Designing a minibinder against a RimJ/RimL family acetyltransferase

The target, a protein N-acetyltransferase from Eubacteriales (possibly one domain of it): MKLEKFSDKDKGLYKELVFNEEAMKMNLGRAFTKEEAEMFFQAVLEQNAEEGVLGFYKVCVSDSGEDEFIGMGALNDNEEFGAVEIEYMLLPKFWNRGLGTELAKILIAMSKDSGYERVVAITDPDNTYSKKILAKEGFSLAKEYVNDDGEPAELYMM

The starting binder, 84 residues long: RRRRSEAFDRLFDALEAVLDAAEELPDEDDEERIRALEELIDAQDYSDSLKDFLKEVVESSNPDELRRYSETIREFRNLRGLIF

In silico complex, binder last:
């Protein structure tokens, strides 16, 4: 499994992910519009231009001697908890193959270069896929709350 | 509550400034309007990547697309804790 920060050339891969309704269901509740994808990809590029481990990563696997795009991983600053926040999203056809667990392990290992001692992940309470991965990696539920958008959220910490 | 990165806020501020300036310019001559907006963009302390993005929006967006950008900024400024 290979992680590389999204760059200009990767807009098409980013759009494949964020235009997928099923992948985006537990994030935004819907796919991005064209304008949202253009704007947020530009914000991804601005964040990725900063030095260090924080940023947004394209995730690829080699299966037949060719790299295949499977989704995104991210490491972000969570100032509220003084922690690095991990995020991951795979295209649905790669779910339930242990690939999300492998990605989470890599993101946790990368977090050791962030300068933070603690790792957090925030997910929708109904995201059973993500919760299974977090449990396997040794995360514990630390907080249940309603976010500013009025949606239920759960914070996991290790 | 999730927090947005400062990169997202910088993007929203930059795009909004360009869209506001576009509304104030005469709409009789698209080429002159685009040239004026690109001069404004170039005068700002933006990254080259951000300048290129803003120029592409100005050059290639019809009025409906510009309106959708404005609506998106307004929507996501009110949605705190959403990060992608």

The site centres on a target helix presenting Met39, Phe40 and Ala43 among polar residues such as Glu35, Gln42 and Glu46. Binder helices 1, 3 and 4 meet this surface, while the binder's terminal loops reach toward target strands and the loop carrying Asp148 and Asp149. All structures and binding effects here are computed, not measured. Each round modifies the reference, meaning the best design so far.

1. Q: Might the R1H, F53S, Y69W and I73W variant be expected to bind more poorly? A: Yes, far more poorly, and no reliable pose emerges. In the reference, binder Phe53 (helix 3) and Tyr69 (helix 4) flank target Met39, which Ile73 grazes, and the binder's Arg1 pairs with target Asp148. Serine removes an aromatic ring and the tryptophans may crowd the helix, but no single substitution can be blamed.

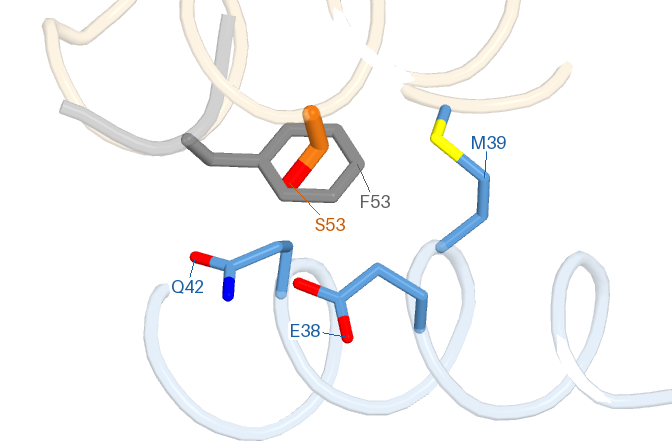
F53S beside target Glu38, Met39 and Gln42, with the old side chain gray, the new one orange and target residues blue. Each close-up shows one of several predicted models, with close polar atoms joined by dashes; some don't hold up in repeat predictions, and the text doesn't count them.

2. Q: Briefly: L15W, E65K and N78M, and predicted binding? A: Greatly impaired. Binder Leu15 (helix 1) packs on target Met39, Glu65 (helix 4) pairs with target Lys34, and loop residue Asn78 brushes target Asp149. None of the replacements holds a steady contact, and other salt bridges disappear. Tryptophan may be too bulky, and the new lysine may repel Lys34.

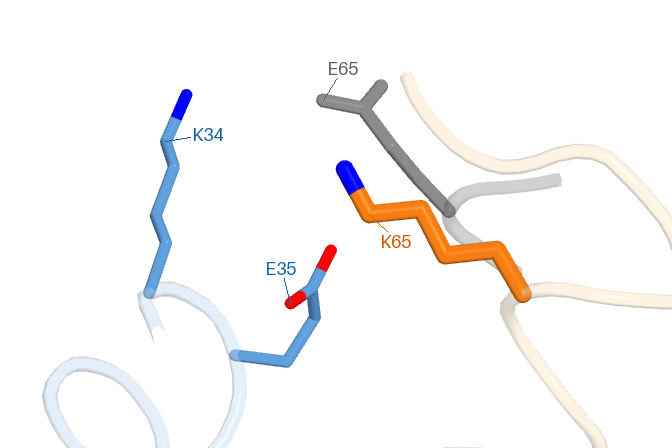
E65K beside target Lys34 and Glu35.

3. Q: Would R2Y, R3K and F8E make the binder better? A: Probably not; predicted binding looks unchanged. In helix 1, binder Glu8 keeps Phe8's contact with target Phe40 but loses Ala43 and Phe56. In the binder's opening loop, position 2 moves from target Ile122 to Phe40, and Lys3 gains a salt bridge with target Glu85. Gains may offset losses.

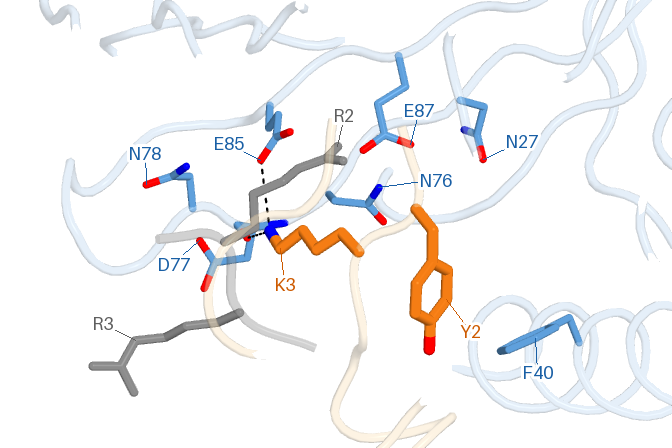
R2Y and R3K with target residues including Phe40 and Glu85, the old binder overlaid on the new pose.

4. Q: Suppose R1S alone were present. Would the binder become poorer? A: No, it is predicted to be about as good as before. Serine gives up the packing and salt bridge of binder Arg1 with target Asp148. A charge pair at an exposed chain end apparently contributes little.

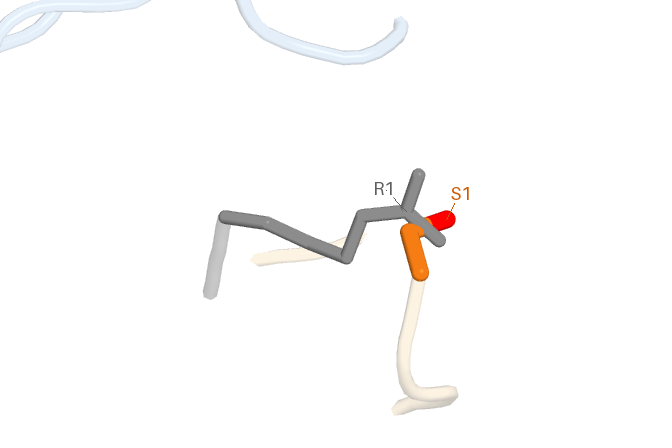
R1S, with the old binder overlaid on the new pose and no target residue near enough to draw.

5. Q: Is the set T72Y, R80K and I83Q affinity-enhancing, affinity-reducing or affinity-neutral? A: Affinity-reducing, in the prediction. Binder Tyr72 (helix 4) adds target Glu35 to threonine's contacts with Glu36 and Met39. In the binder's tail, Lys80 keeps the backbone hydrogen bond to target Asp149 but stops packing on Asp148, while Gln83 only skims target Asn27. Backbone hydrogen bonds to target Gln42 and Glu46 vanish, so the larger ring may unsettle the fit.

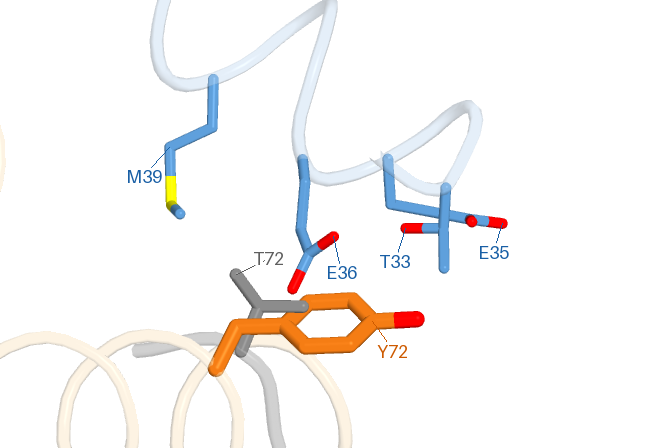
T72Y beside target Glu35, Glu36 and Met39.

6. Q: Do F12V, L15Q and I83R reduce predicted binding? A: Yes, sharply, leaving no dependable pose. In the reference's helix 1, Phe12 covers target Met39 and Phe40, and Leu15 also meets Met39; binder Ile83 hardly touches the target. Losing both hydrophobic helix residues together may be costly, though the arginine could also contribute.

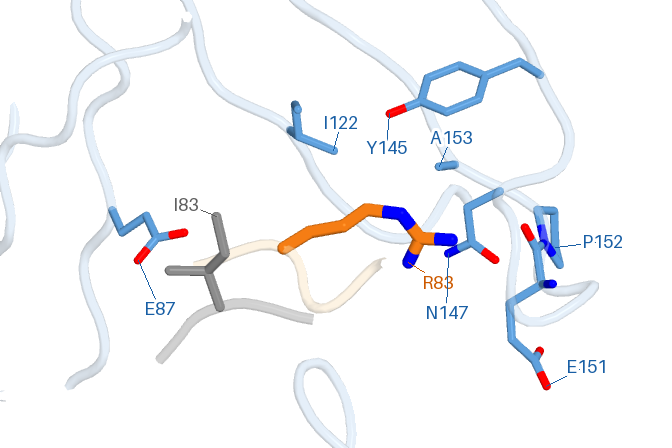
I83R near target Glu87, Ile122 and Tyr145, with the variant overlaid on the earlier pose.

7. Q: Might R10H, L11M and I83P be expected to weaken binding? A: No; this variant should bind better, and it becomes the reference. In helix 1, binder His10 loses arginine's salt bridge with target Glu50, while Met11 keeps leucine's contacts with target Met39, Gln42 and Ala43. Unlike isoleucine, binder Pro83 nestles against target Leu28, Phe32 and Phe40, and neighbouring Phe84 gains a backbone hydrogen bond to target Asn27. A stiffer tail seated on hydrophobic residues is a plausible explanation, though proline is not tested alone.

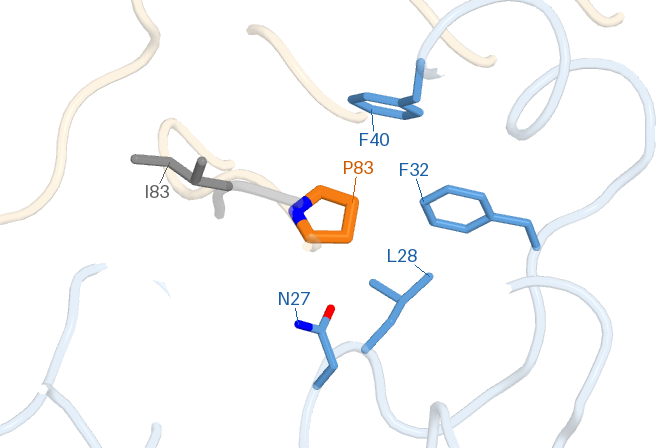
I83P beside target Asn27, Leu28, Phe32 and Phe40, with the old binder overlaid on the new pose.

8. Q: Briefly: what does M11V do to predicted binding? A: It improves it, and valine is carried forward. Binder position 11 keeps target Gln42 and Ala43 and exchanges Met39 for Glu46. This substitution stands alone, so it earns the credit. A short, branched side chain probably fits more snugly between the helices.

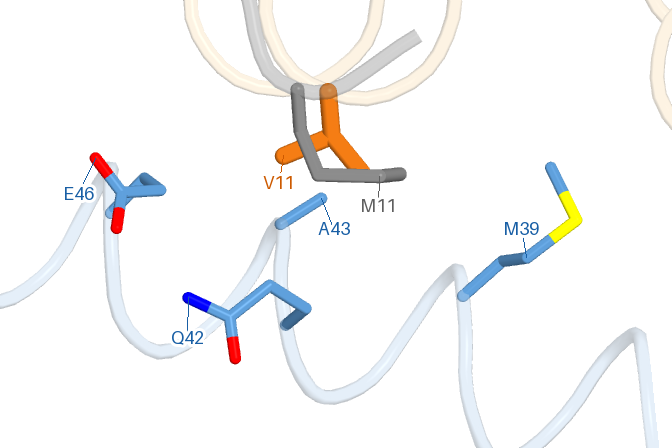
M11V beside target Met39, Gln42, Ala43 and Glu46.

9. Q: Would E65A, F76L and G81I make the binder better? A: Probably not; predicted binding looks worse. In helix 4, binder Ala65 loses the salt bridge with target Lys34, and Leu76 trades phenylalanine's contacts with target Leu28 and Phe40 for Phe32 and Met39. In the tail, Ile81 leaves target Asp149 to pack on Phe40, Met72 and Met89. The pose shifts and binder Phe12 loses target Met39 and Phe40, so the new packing may displace a better arrangement.

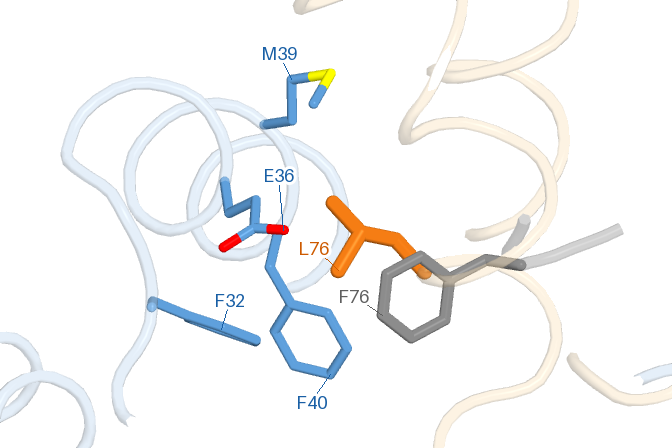
F76L beside target Phe32, Glu36, Met39 and Phe40, with the old binder overlaid on the new pose.

10. Q: Suppose R1S, S70K and L82R were present. Would binding suffer? A: No, it is predicted to stay much the same. Binder position 1 only brushes the target either way, and position 70 (helix 4) has no lasting contact. Where the reference's Leu82 holds no steady contact, Arg82 packs on target Phe56 and pairs with Glu87. These tail contacts bring no evident net gain.

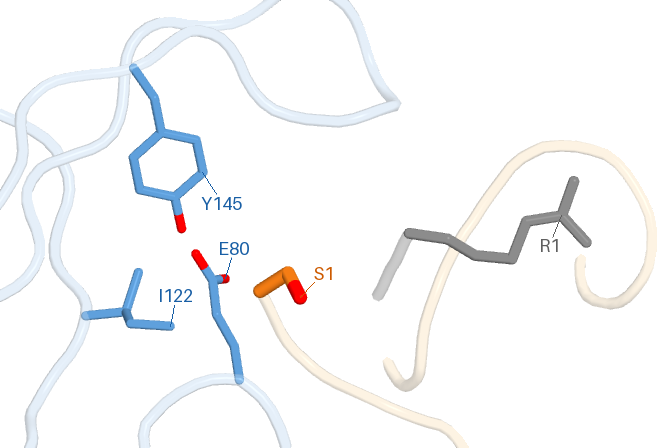
R1S near target Glu80, Ile122 and Tyr145, with the old binder overlaid on the new pose.

11. Q: How should R4M be categorised for predicted affinity? A: Affinity-neutral. Binder Arg4, in the opening loop, has no steady partner, whereas methionine packs on target Ala43 and Phe56. Binder Phe8 meanwhile loses Phe56, so one hydrophobic contact may simply replace another.

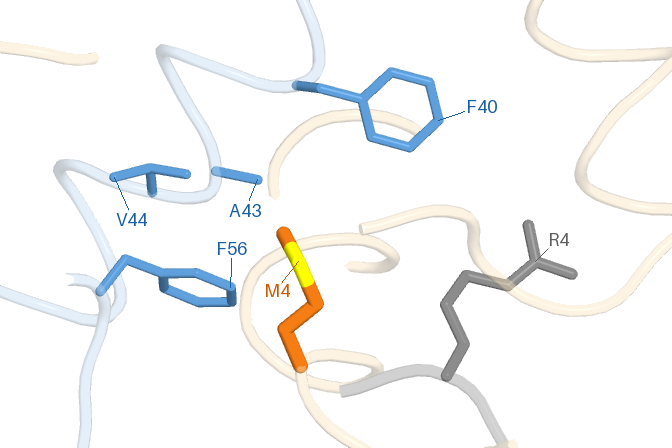
R4M beside target Phe40, Ala43, Val44 and Phe56, with the old binder overlaid on the new pose.

12. Q: Do R2N, V11K, F53Q and R68H reduce binding? A: Yes, a large loss is predicted, with no trustworthy pose. The reference's Arg2 and Arg68 pair with target Glu87 and Glu35 respectively, while its Val11 and Phe53 both pack on target Gln42. Removing those charges while making close-packed positions polar plausibly undoes the interface, but the effects cannot be separated.

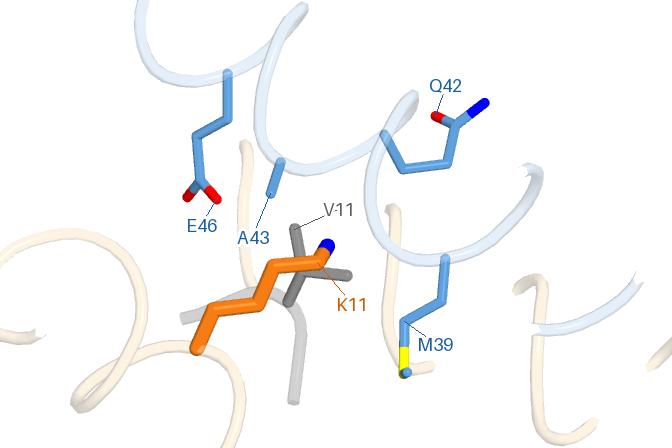
V11K beside target Met39, Gln42, Ala43 and Glu46.

13. Q: Might the R3K, F12K, E75D and L79F variant be expected to bind more poorly? A: No; binding should be similar. Binder Lys12 keeps target Met39 but loses Phe40, which binder Phe79 now reaches from the tail, perhaps compensating. Likewise, binder Asp75 (helix 4) drops the salt bridge with target Arg30 while Lys3 gains one with target Glu79.

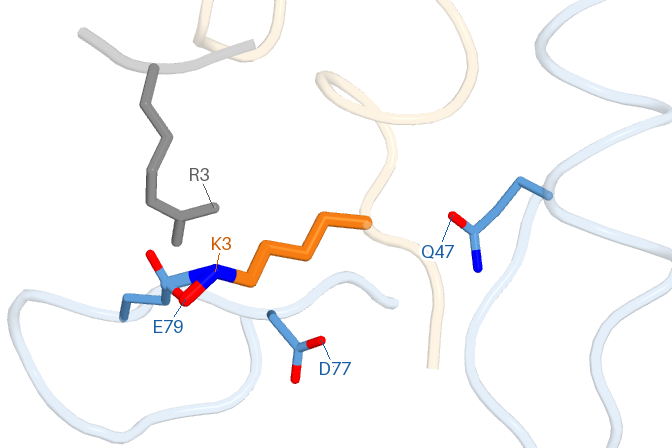
R3K near target Gln47, Asp77 and Glu79, with the old binder overlaid on the new pose.

14. Q: Briefly: R1S alone on this reference, and predicted binding? A: No appreciable effect. Binder Arg1 only grazes target Glu80 and Asp148, and serine makes a backbone hydrogen bond to Glu80. As in round 4, this position seems to matter little.

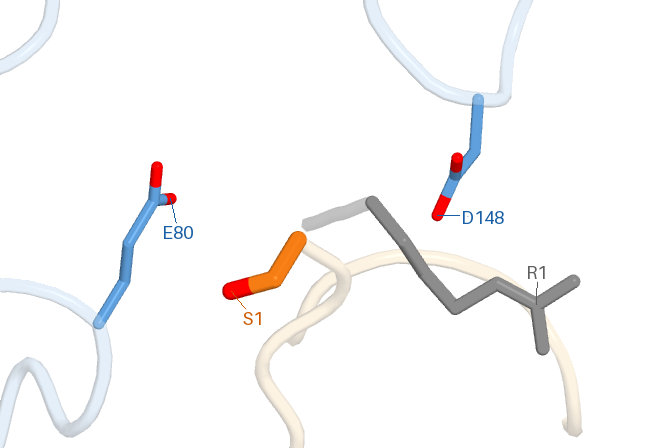
R1S near target Glu80 and Asp148.

15. Q: Would R1S, L15G, T72V and G81R make the binder better? A: Probably, yes; predicted binding improves, and all four enter the reference. Binder Ser1 has no steady contact, and Gly15 gives up target Met39, so leucine is dispensable here. Binder Val72 packs on target Glu35 as well as Glu36 and Met39, offering a nonpolar surface of threonine's size. Binder Arg81 keeps glycine's backbone hydrogen bond to target Asp149 and adds a salt bridge with Glu85. Valine and arginine are likely contributors, but neither is isolated.

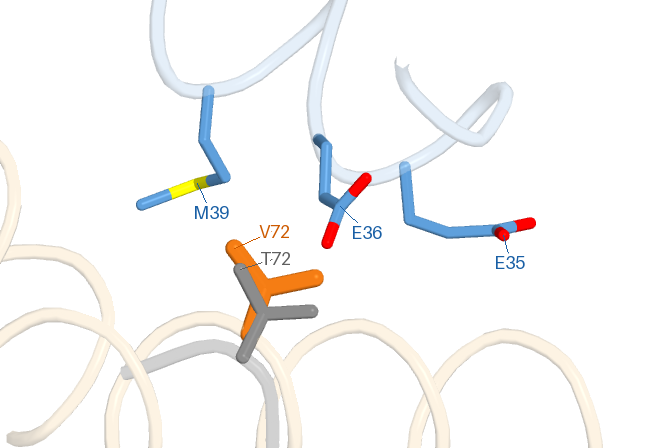
T72V beside target Glu35, Glu36 and Met39.

16. Q: Suppose E75Y, R80D and R81K were present. Would this be a poorer binder? A: No, it is predicted to do about as well. Binder Tyr75 loses the salt bridge with target Arg30 but also escapes the like charge of Glu36. Binder Asp80 sits against negatively charged target Asp148, and Lys81 loses arginine's links to Glu85 and Asp149. The contacts do not explain this tolerance, which weakens the case for Arg81 driving the previous gain.

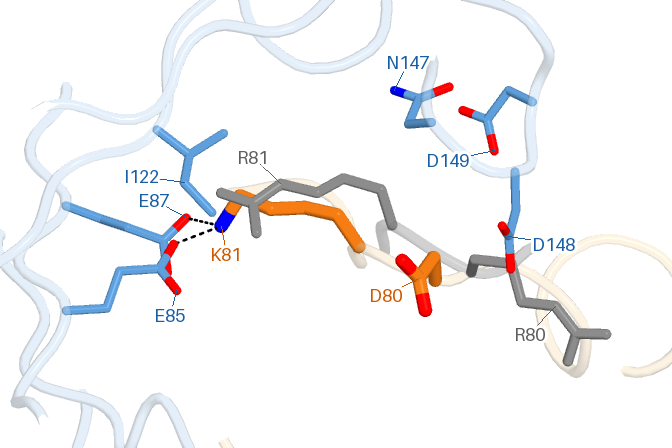
R81K and R80D near target Glu85, Asp148 and Asp149.

17. Q: Where do A7I, Y69N and E75N fall: affinity-enhancing, affinity-reducing or affinity-neutral? A: They are predicted to be affinity-reducing. Binder Ile7 (helix 1) adds target Glu50 to alanine's contacts with Glu46 and Gln47. Binder Asn69 keeps target Glu35 but loses tyrosine's packing on Glu38 and Met39, and Asn75 loses target Arg30. The pose shifts, breaking binder Glu65's salt bridge with target Lys34. Since other changes at 75 are tolerated, the missing ring or the bulkier residue 7 seems more suspect.

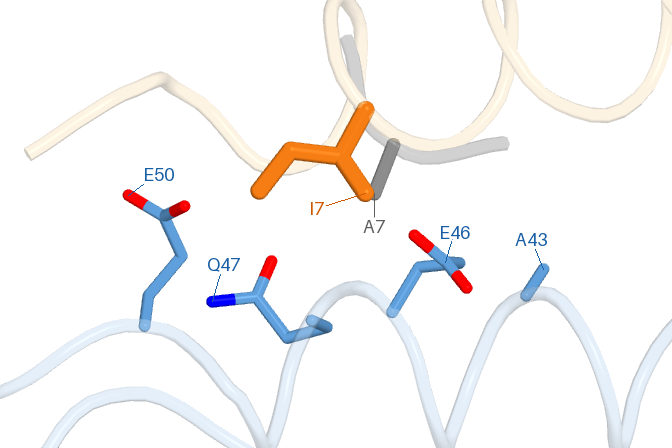
A7I beside target Ala43, Glu46, Gln47 and Glu50.

The best design comes from round 15. It carries R1S, R10H, L11V, L15G, T72V, G81R and I83P, and is predicted to bind far better than the start, with a confidently modelled interface.

Its sequence: SRRRSEAFDHVFDAGEAVLDAAEELPDEDDEERIRALEELIDAQDYSDSLKDFLKEVVESSNPDELRRYSEVIREFRNLRRLPF

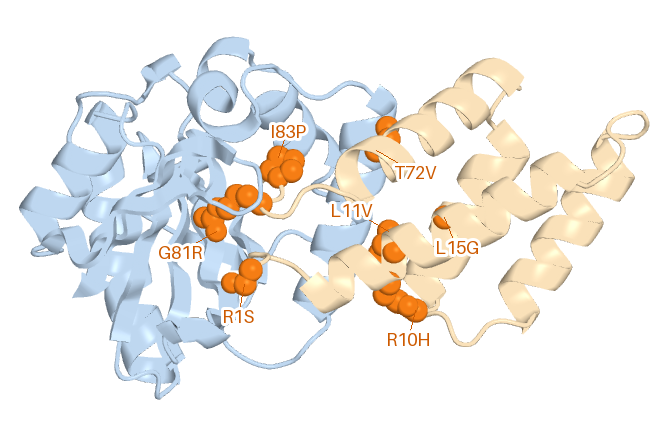
The final complex, with the target pale blue, the binder pale orange and side chains that differ from the start as orange spheres.

The predictions favor hydrophobic cover around target Met39 and Phe40, supplied by binder Phe8, Phe12, Phe53, Tyr69, Val72, Ile73 and Phe76. Variants replacing Phe53, Tyr69 or Phe76 all fare worse, though always with other substitutions present. Phe8 and Phe12 can each be replaced in variants where another aromatic residue reaches target Phe40.

Compact side chains appear to suit the close approaches: valine at binder position 11, the best-supported choice, along with valine at 72 and alanine at 7. In the binder's tail, the favored design seats Pro83 on target Leu28, Phe32 and Phe40, with Phe84, never varied, against target Phe56, Met72 and Met89.

Among charged positions, binder Glu65 facing target Lys34 and binder Arg68 facing target Glu35 look worth keeping, whereas positions 1, 75, 80 and 81 seem more forgiving. The predictions argue against crowding the helical interface with large rings, removing several hydrophobic contacts at once, or adding contacts that push the existing packing out of place.